Side-chain swaps in a nanobody against a HEPN domain-containing protein

The target was a HEPN domain-containing protein from Alphaproteobacteria: MTPQAEASLVRARRDIDEARLIASLGLHGQAARSAYYAAFHAAEALIVERTGRIAKTHRGVHATFSRVTMDGDPGDRELWRTLPDAYRYKELADYSIDPDAIVRDTAAATLIDDATRFVARVAEMLAPPPSEA

The starting nanobody, numbered sequentially along its chain, was: EVQLAESGGGLVEPGGSLRLSCAASGRTFSDYSMGWGRQAPGKQRELVATITFRGNTYYVDSVKGRFTISRDNAKNTVYLQMNSLKPEDTAVYYCNAARLLPSGGVEQSWGQGTQVTVSS

The predicted pose of the binder on its target:
């Protein structure tokens, strides 16, 4: 795993921690936004590891991530939907006057769980193969 | 466990400013997300502002643009700068400290409160 990919995973894990904390404080819209950025930075980690490049836009990350995971395990397809699905909440948080009045606690909790699994799965894919060394 | 001591409350005219301080002791301050809640007479306590251990800030809509939360990790202190104060800001203001537990839960501590009164 390259230093750039590792840095993106560290960022992703920090975003999960922040999302959980602020959700517990009732900031569900901001928590959903942080959950999106966790998935986003995990996607960036996989992209930079597989392609050597960093996409410059949210849509670039989404498209490239879809491309580099296309031939992977079909069991991951539903989990990968986390990235585009969570993006809608990032837009709500950025665009709304009061995103925490709009986003429900159950939606934030679901996104946080999904993003946690997304980050963990990417980390697995980037880890050294077990026991081969 | 963390101990919290608020100060800086008082009486101020509408349109005025106050700066609240909260000194923390007992555990490493930099591990905590710090915040302020307030409780007006006959109302439930509401979150006002939060600053996470990473420095990200969050506000409720009623105070955005008027209040600023900040922290000084060297002094183990969190501040709330309150500008353009309105009578509806009258409340007891409580310092809050929160951190994630290894178990996945959130530990919260609250201070004793400091009174802010906005009155002509």
């Amino acid at each position: 795993m390259t230093p750039q990919a590792e840095a993106s995973l560290v960022r992703a894990r920090r975003d999960i921690d922040e999302a959980r904390l602020i959700a517990s404080l009732g900031l569900h819209g901001q928590a959903a936004r942080s959950a999106y950025y966790a998935a986003f930075h995990a996607a960036e980690a996989l992209i930079v590891e597989r392609t050597g490049r960093i996409a410059k836009t949210h849509r670039g990350v989404h498209a490239t991530f879809s491309r580099v995971t296309m031939d992977g395990d079909p069991g991951d397809r539903e989990l990968w939907r986390t990235l585009p699905d969570a993006y809608r909440y990032k837009e709500l948080a950025d665009y709304s006057i009061d995103p925490d009045a709009i986003v429900r606690d159950t939606a934030a909790a679901t996104l946080i769980d999904d993003a946690t699994r997304f980050v963990a799965r990417v980390a697995e894919m980037l880890a050294p193969p077990p026991s081969e060394a | 466990e963390v101990q919290l001591a608020e100060s800086g409350g008082g009486l101020v005219e509408p349109g005025g400013s106050l700066r609240l301080s909260c000194a923390a002791s007992g555990r490493t301050f930099s591990d905590y997300s710090m915040g302020w809640g307030r409780q007006a007479p006959g109302k439930q306590r509401e979150l006002v502002a939060t600053i996470t251990f990473r420095g990200n800030t969050y506000y409720v809509d009623s105070v955005k643009g008027r209040f600023t939360i900040s922290r000084d990790n060297a002094k183990n202190t969190v501040y709330l700068q309150m500008n353009s104060l309105k009578p509806e800001d009258t409340a007891v203001y409580y310092c809050n400290a929160a951190r994630l537990l290894p178990s996945g839960g959130v530990e919260q501590s609250w201070g004793q409160g400091t009174q802010v009164t906005v009155s002509s």

Every structure and outcome here was predicted by computer, and none was measured in a laboratory.

Trial 1. Following A98L in CDR3, the binder was predicted to bind the target much more weakly than the starting design, which served as the template, or best design so far. The alanine had only grazed the target's L21, and with leucine no reliable bound structure emerged. There may have been too little room for a larger side chain.

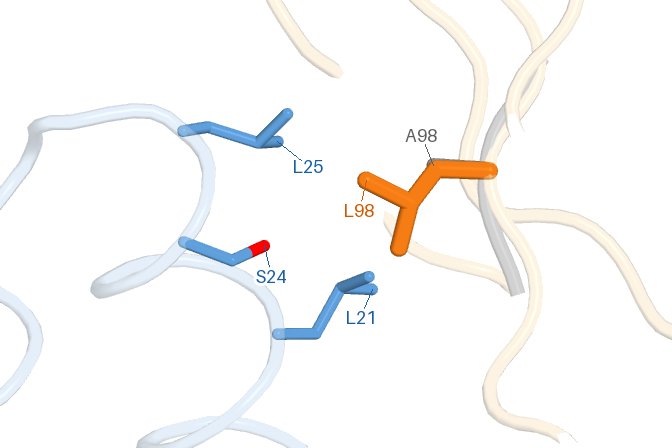
A98L overlaid on the template's pose near target L21, S24 and L25, with the old side chain in gray, the new in orange and target residues in blue. The close-ups each come from a single predicted structure, whose polar contacts are dashed; some don't hold up in repeat predictions, and the text doesn't count them.

Trial 2. By the model's reckoning, the N56T variant was a far weaker binder than the template. N56, in CDR2, had lain against the target's E18 and hydrogen-bonded to it, whereas the variant could not be placed with confidence. Threonine can also donate a hydrogen bond, but it is shorter and branches near the backbone, so it perhaps could not reach the carboxylate.

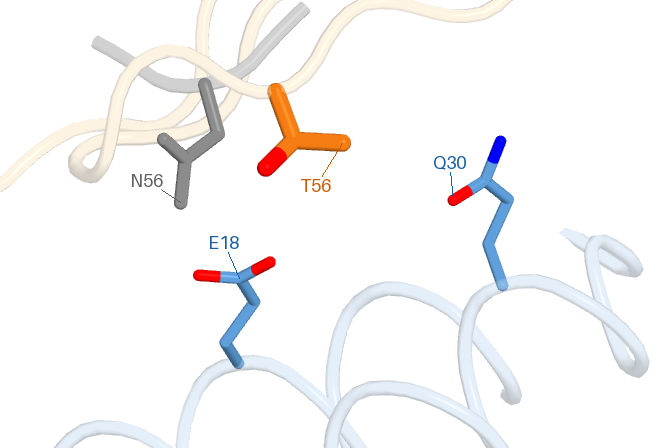
N56T, with target E18 and Q30.

Trial 3. Once Y58R was made in CDR2, the predicted interaction with the target was severely undermined. Y58 had hydrogen-bonded to the target's E18 while packing against E18, I22, L27 and Q30. Arginine might in principle pair with a glutamate, but it yielded no dependable complex. A flexible, charged chain was probably a poor substitute for a flat ring on this partly hydrophobic surface.

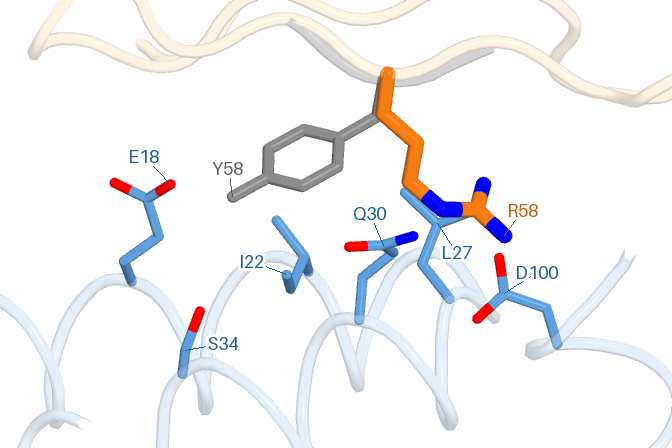
Y58R overlaid on the template's pose, with target E18, I22, L27, Q30, S34 and D100.

Trial 4. The binder bearing Y58F and G105S was predicted to engage the target less tightly than the template did, and its position on the target was uncertain. Phenylalanine retained the ring but lacked the hydroxyl that had bonded to the target's E18, while G105, in CDR3, had made no lasting contact. The missing hydroxyl was a plausible cause, although the two swaps could not be separated.

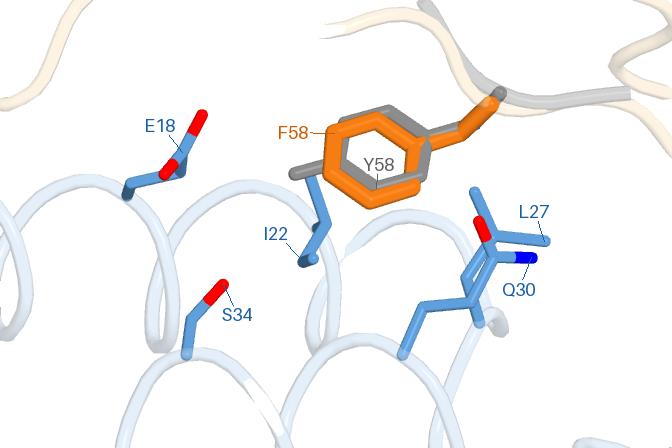
Y58F, with target E18, I22, L27, Q30 and S34.

Trial 5. T52K left the binder much weaker in the prediction, with no well-defined way of docking. T52 was another CDR2 residue that both touched the target's E18 and hydrogen-bonded to it. Lysine offered a complementary charge, but its long chain presumably did not fit where a compact hydroxyl-bearing residue had sat.

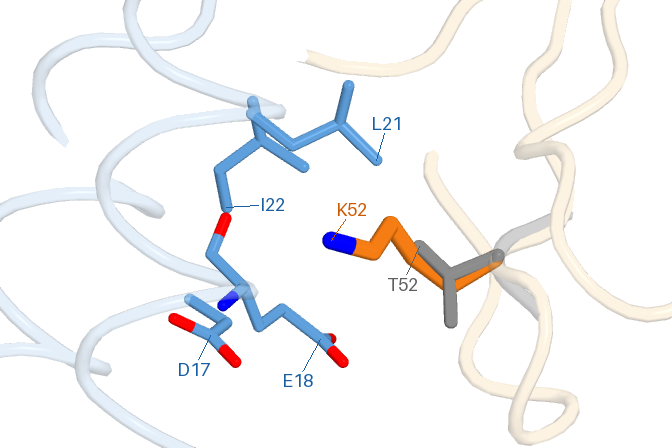
T52K overlaid on the template's pose, with target D17, E18, L21 and I22.

Trial 6. Following S33V, Y58L, A98V and R99Y, the binder was expected to bind far more weakly. In the template, S33 of CDR1 had rested on the target's L21, A98 and R99 had brushed the same leucine, and Y58 had bonded to E18. The variant had no trustworthy bound structure, so the loss could not be divided between added bulk around L21 and removal of the tyrosine.

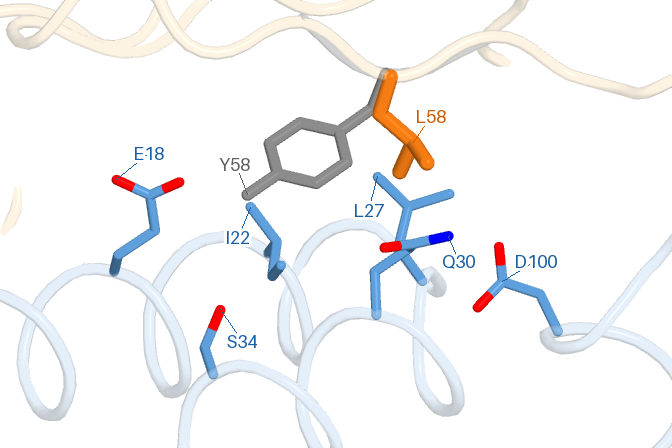
Y58L overlaid on the template's pose, with target E18, I22, L27, Q30, S34 and D100.

Trial 7. By the model's reckoning, the variant with Y58L alone was a far weaker binder than the template, and it too lacked a convincing placement. This swap was therefore enough by itself to cause a large loss. Leucine is hydrophobic like the target's I22 and L27, but it could supply neither the broad ring nor the hydrogen bond to E18.

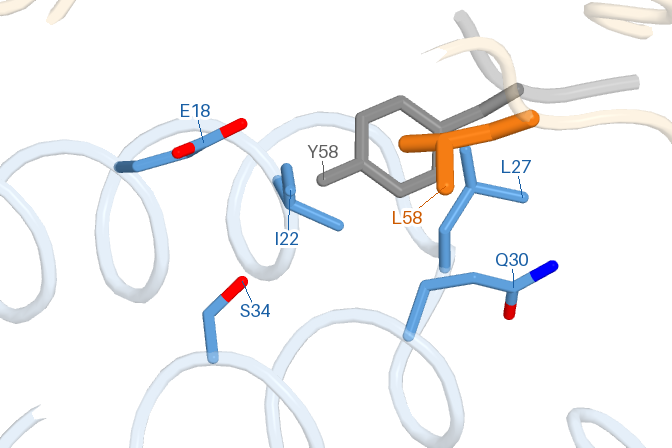
Y58L, with target E18, I22, L27, Q30 and S34.

Trial 8. Once R54F was made in CDR2, the predicted interaction was strengthened. The arginine had formed salt bridges with the target's D15 and E18, hydrogen-bonded to the backbone of R14 and packed against that residue. Phenylalanine kept only the packing on R14, while elsewhere the binder's T50 gained contact with the target's L25. Exposed salt bridges often contribute little because water competes for the charges, and a neutral ring may have been a better neighbor for R14 than a second arginine. This variant became the template.

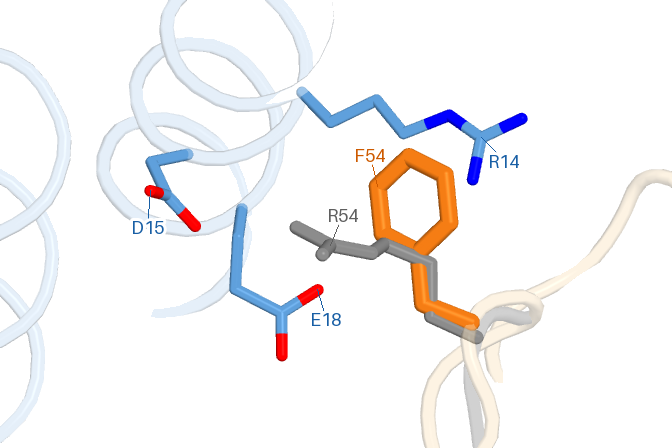
R54F, with target R14, D15 and E18.

Trial 9. The binder bearing D31P, Y32Q and S33A in CDR1, together with Q108I in CDR3, was predicted to engage the target more tightly than the template did. Q32 packed on the target's L21, which Y32 had not steadily touched, while position 33 drew back to a light contact with it. Q108 had skimmed the target's S24 and L25, whereas I108 settled against S24. Position 31 made no steady contact in either form. The new packing may have helped, but no single swap could be credited, and all four passed into the new template.

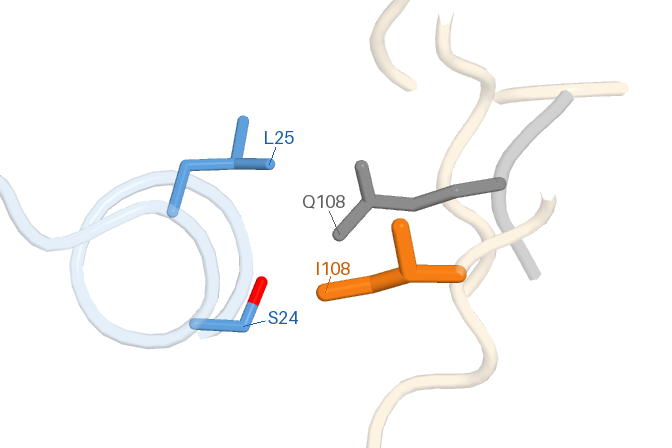
Q108I, with target S24 and L25.

Trial 10. T52A, F54Y, N56K and G104L together left the binder far weaker by prediction, without a reliable complex. The template's T52 and N56 had both hydrogen-bonded to the target's E18, F54 had lain on R14, and G104 had just reached R20. Replacing two of the glutamate's partners at once was a likely cause, though the other swaps may have contributed.

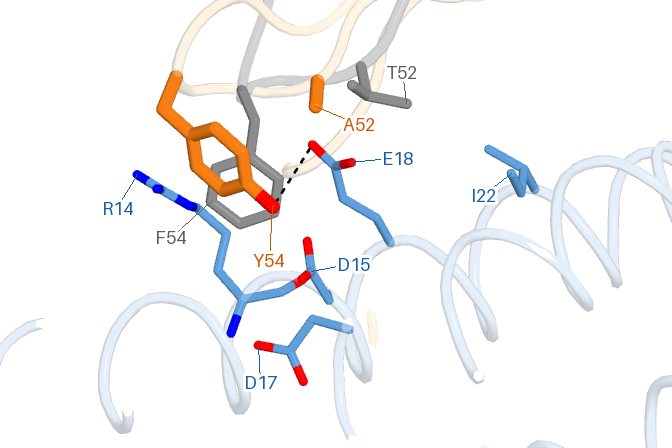
F54Y and T52A, with target R14, D15, D17, E18 and I22.

Trial 11. Following T57I, the binder was predicted to bind about as strongly as before. Although position 57 lay between two CDR2 residues that held the target's E18, neither threonine nor isoleucine made steady contact. Neighboring side chains in an extended strand tend to point in opposite directions, which could explain the tolerance. The swap was not kept.

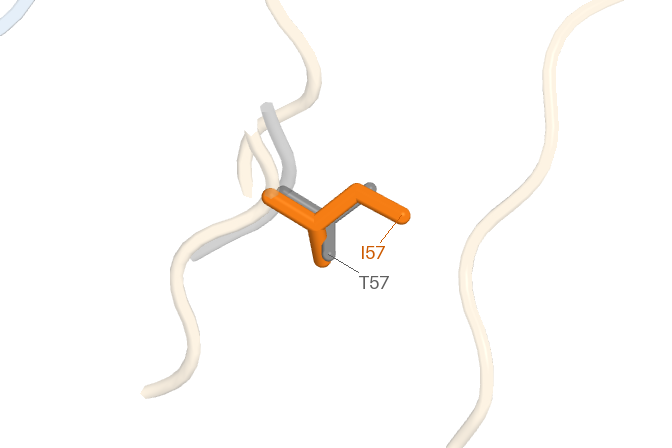
T57I, with no target residue near enough to be drawn.

Trial 12. By the model's reckoning, the G105E variant was about as good a binder as the template. Neither the glycine nor the glutamate touched the target consistently, so this part of CDR3 apparently had room for a side chain and its charge. The template retained glycine.

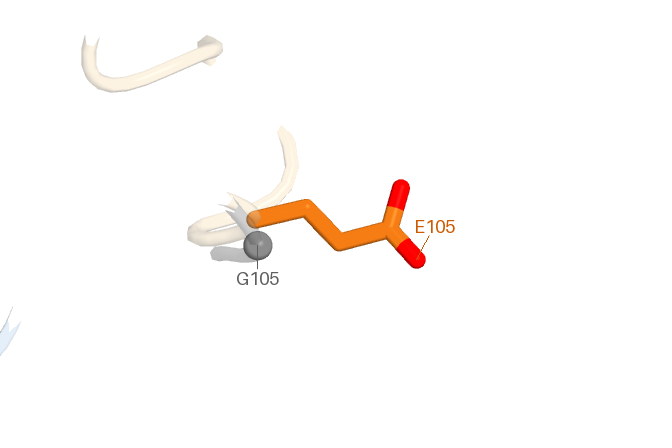
G105E, with no target residue within drawing range.

Trial 13. Once Q32Y and Y58F were made, the predicted interaction was greatly undermined. Restoring tyrosine at position 32 removed the contact with the target's L21. F58 still packed on E18, I22 and Q30, but lost the hydrogen bond to E18 and the contact with L27. The binder's I108 also slipped off S24, while its framework residue L47 gained contact with L25. The result again suggested a role for the Y58 hydroxyl, without isolating it, and the template stood.

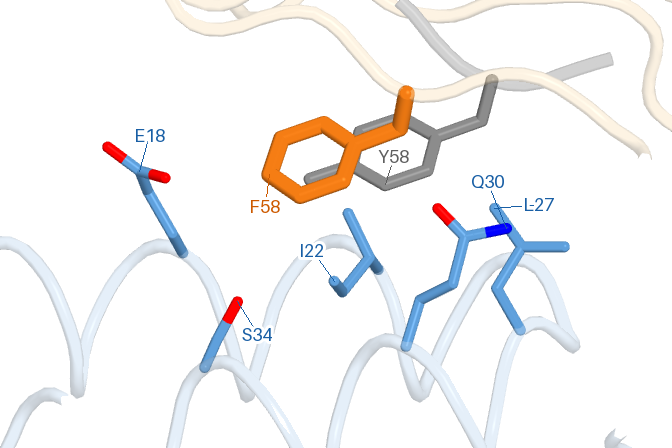
Y58F, with target E18, I22, L27, Q30 and S34.

Trial 14. The binder bearing T50D, N56H, Y58L and L100I was expected to engage the target far less tightly than the template did, and could not be confidently positioned. The swaps put a charge where T50 had met the target's hydrophobic L25, replaced two hydrogen-bond partners of E18, and reshaped the CDR3 leucine lying across D17, R20 and L21. Since Y58L alone had been very damaging in trial 7, little could be concluded about the other three.

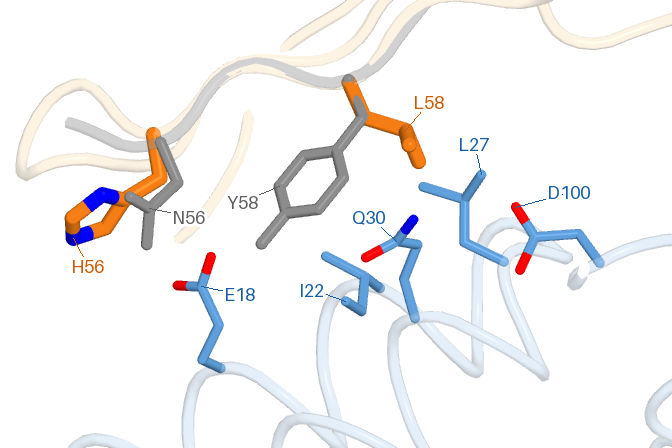
Y58L and N56H overlaid on the template's pose, with target E18, I22, L27, Q30 and D100.

Trial 15. F53S and I108A left the binder stronger in the prediction. Position 53, in CDR2, had no steady target contact before or after, and A108 packed on the target's S24 as isoleucine had. The changes appeared elsewhere: the binder's L47 gained contacts with L25 and G26, its T50 moved from L25 to L27, and its V106 lost contact with L21. The smaller side chains may have let the binder settle closer to the target's G26–L27 loop, though neither swap was tested alone. Both were carried into the new template.

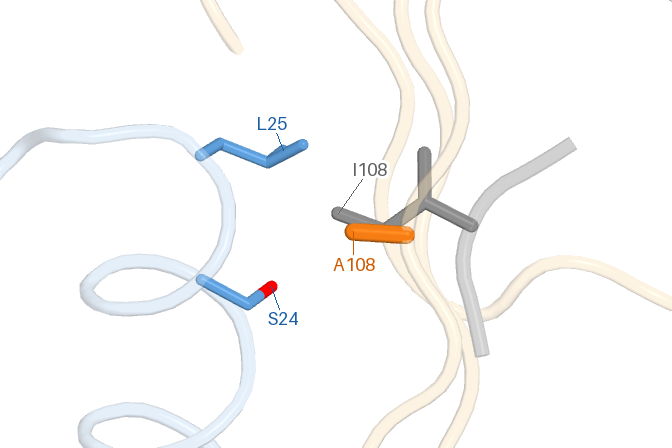
I108A, with target S24 and L25.

Trial 16. Following Y58I and A98W, the binder was predicted to bind much more weakly, and no credible complex was found. Isoleucine lacked the ring and hydroxyl with which Y58 had engaged the target's E18, I22, L27 and Q30. Tryptophan added great bulk where A98 now packed on L25. Either swap could have been responsible, given the earlier single swaps at these positions.

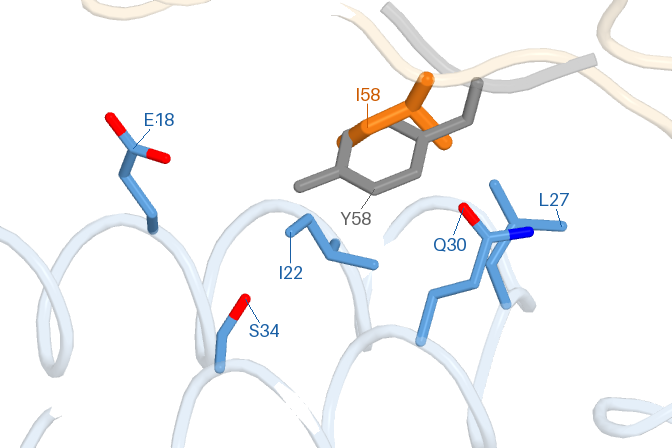
Y58I, with target E18, I22, L27, Q30 and S34.

Trial 17. By the model's reckoning, the variant with A33Y, N96L, G104D and A108V was a far weaker binder than the template. The binder's A33, N96 and A108 had packed on the target's L21, L25 and S24 respectively, and G104 had lightly touched R20. Crowding along this helix was a reasonable explanation, but with no dependable bound structure it could not be traced to one swap.

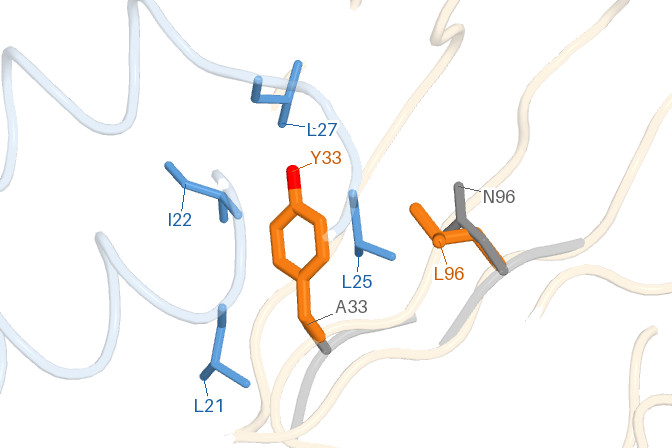
A33Y and N96L overlaid on the template's pose, with target L21, I22, L25 and L27.

Trial 18. Once L100T was made, the predicted interaction was sharply undermined, even though threonine touched the same target residues, D17, R20 and L21. Elsewhere the binder's L47 lost G26, its F54 lost D17, and its T50 shifted from L27 back to L25. The binder's D61 also came near the target's D98, a pairing of like charges. The smaller, more polar threonine probably covered the helix less well and let the binder shift. The template kept leucine.

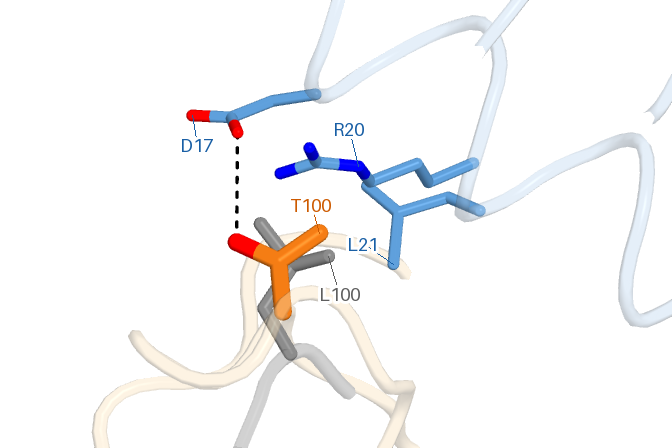
L100T, with target D17, R20 and L21.

The best design overall came from trial 15 and differed from the start by D31P, Y32Q, S33A, F53S, R54F and Q108A. It had a confidently modelled interface and was predicted to bind far more strongly than the starting nanobody.

Its sequence was: EVQLAESGGGLVEPGGSLRLSCAASGRTFSPQAMGWGRQAPGKQRELVATITSFGNTYYVDSVKGRFTISRDNAKNTVYLQMNSLKPEDTAVYYCNAARLLPSGGVEASWGQGTQVTVSS

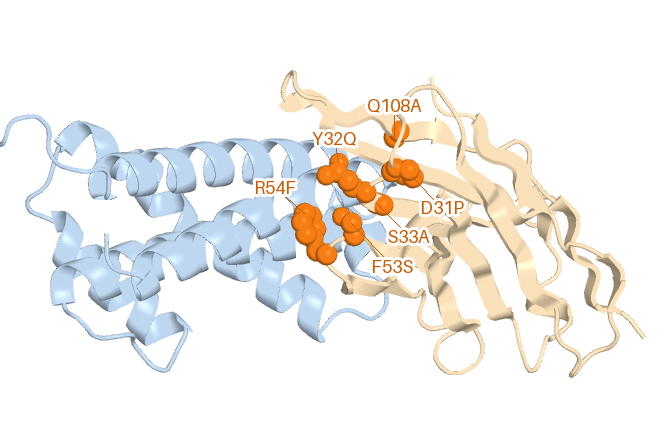
The whole final complex, with the target in pale blue, the binder in pale orange and side chains that differ from the start as orange spheres.

The predictions favored a binder that surrounded the target's E18 with neutral hydrogen-bond donors: T52, N56 and Y58. Tyrosine at 58 also covered the target's I22, L27 and Q30, and every variant lacking it fared worse. At binder position 54, phenylalanine lying against R14, D17 and E18 was preferred to arginine, despite the salt bridges given up.

Further along the target helix, the predictions favored close packing. The binder's L100 lay across D17, R20 and L21, and leucine there was much better than threonine. The best design also placed Q32 and A33 on L21, N96 and A98 on L25, V106 on R20 and S24, and A108 on S24, with L47 spanning L25 to L27 and T50 on L27. Binder positions 57 and 105 each tolerated a swap, without benefit.

The changes to avoid, by these predictions, were replacing the binder's three hydrogen-bond partners of E18, even with positively charged residues, shrinking L100, and enlarging A98. Added bulk at binder position 33 was also suspect, although it was only tried alongside other swaps.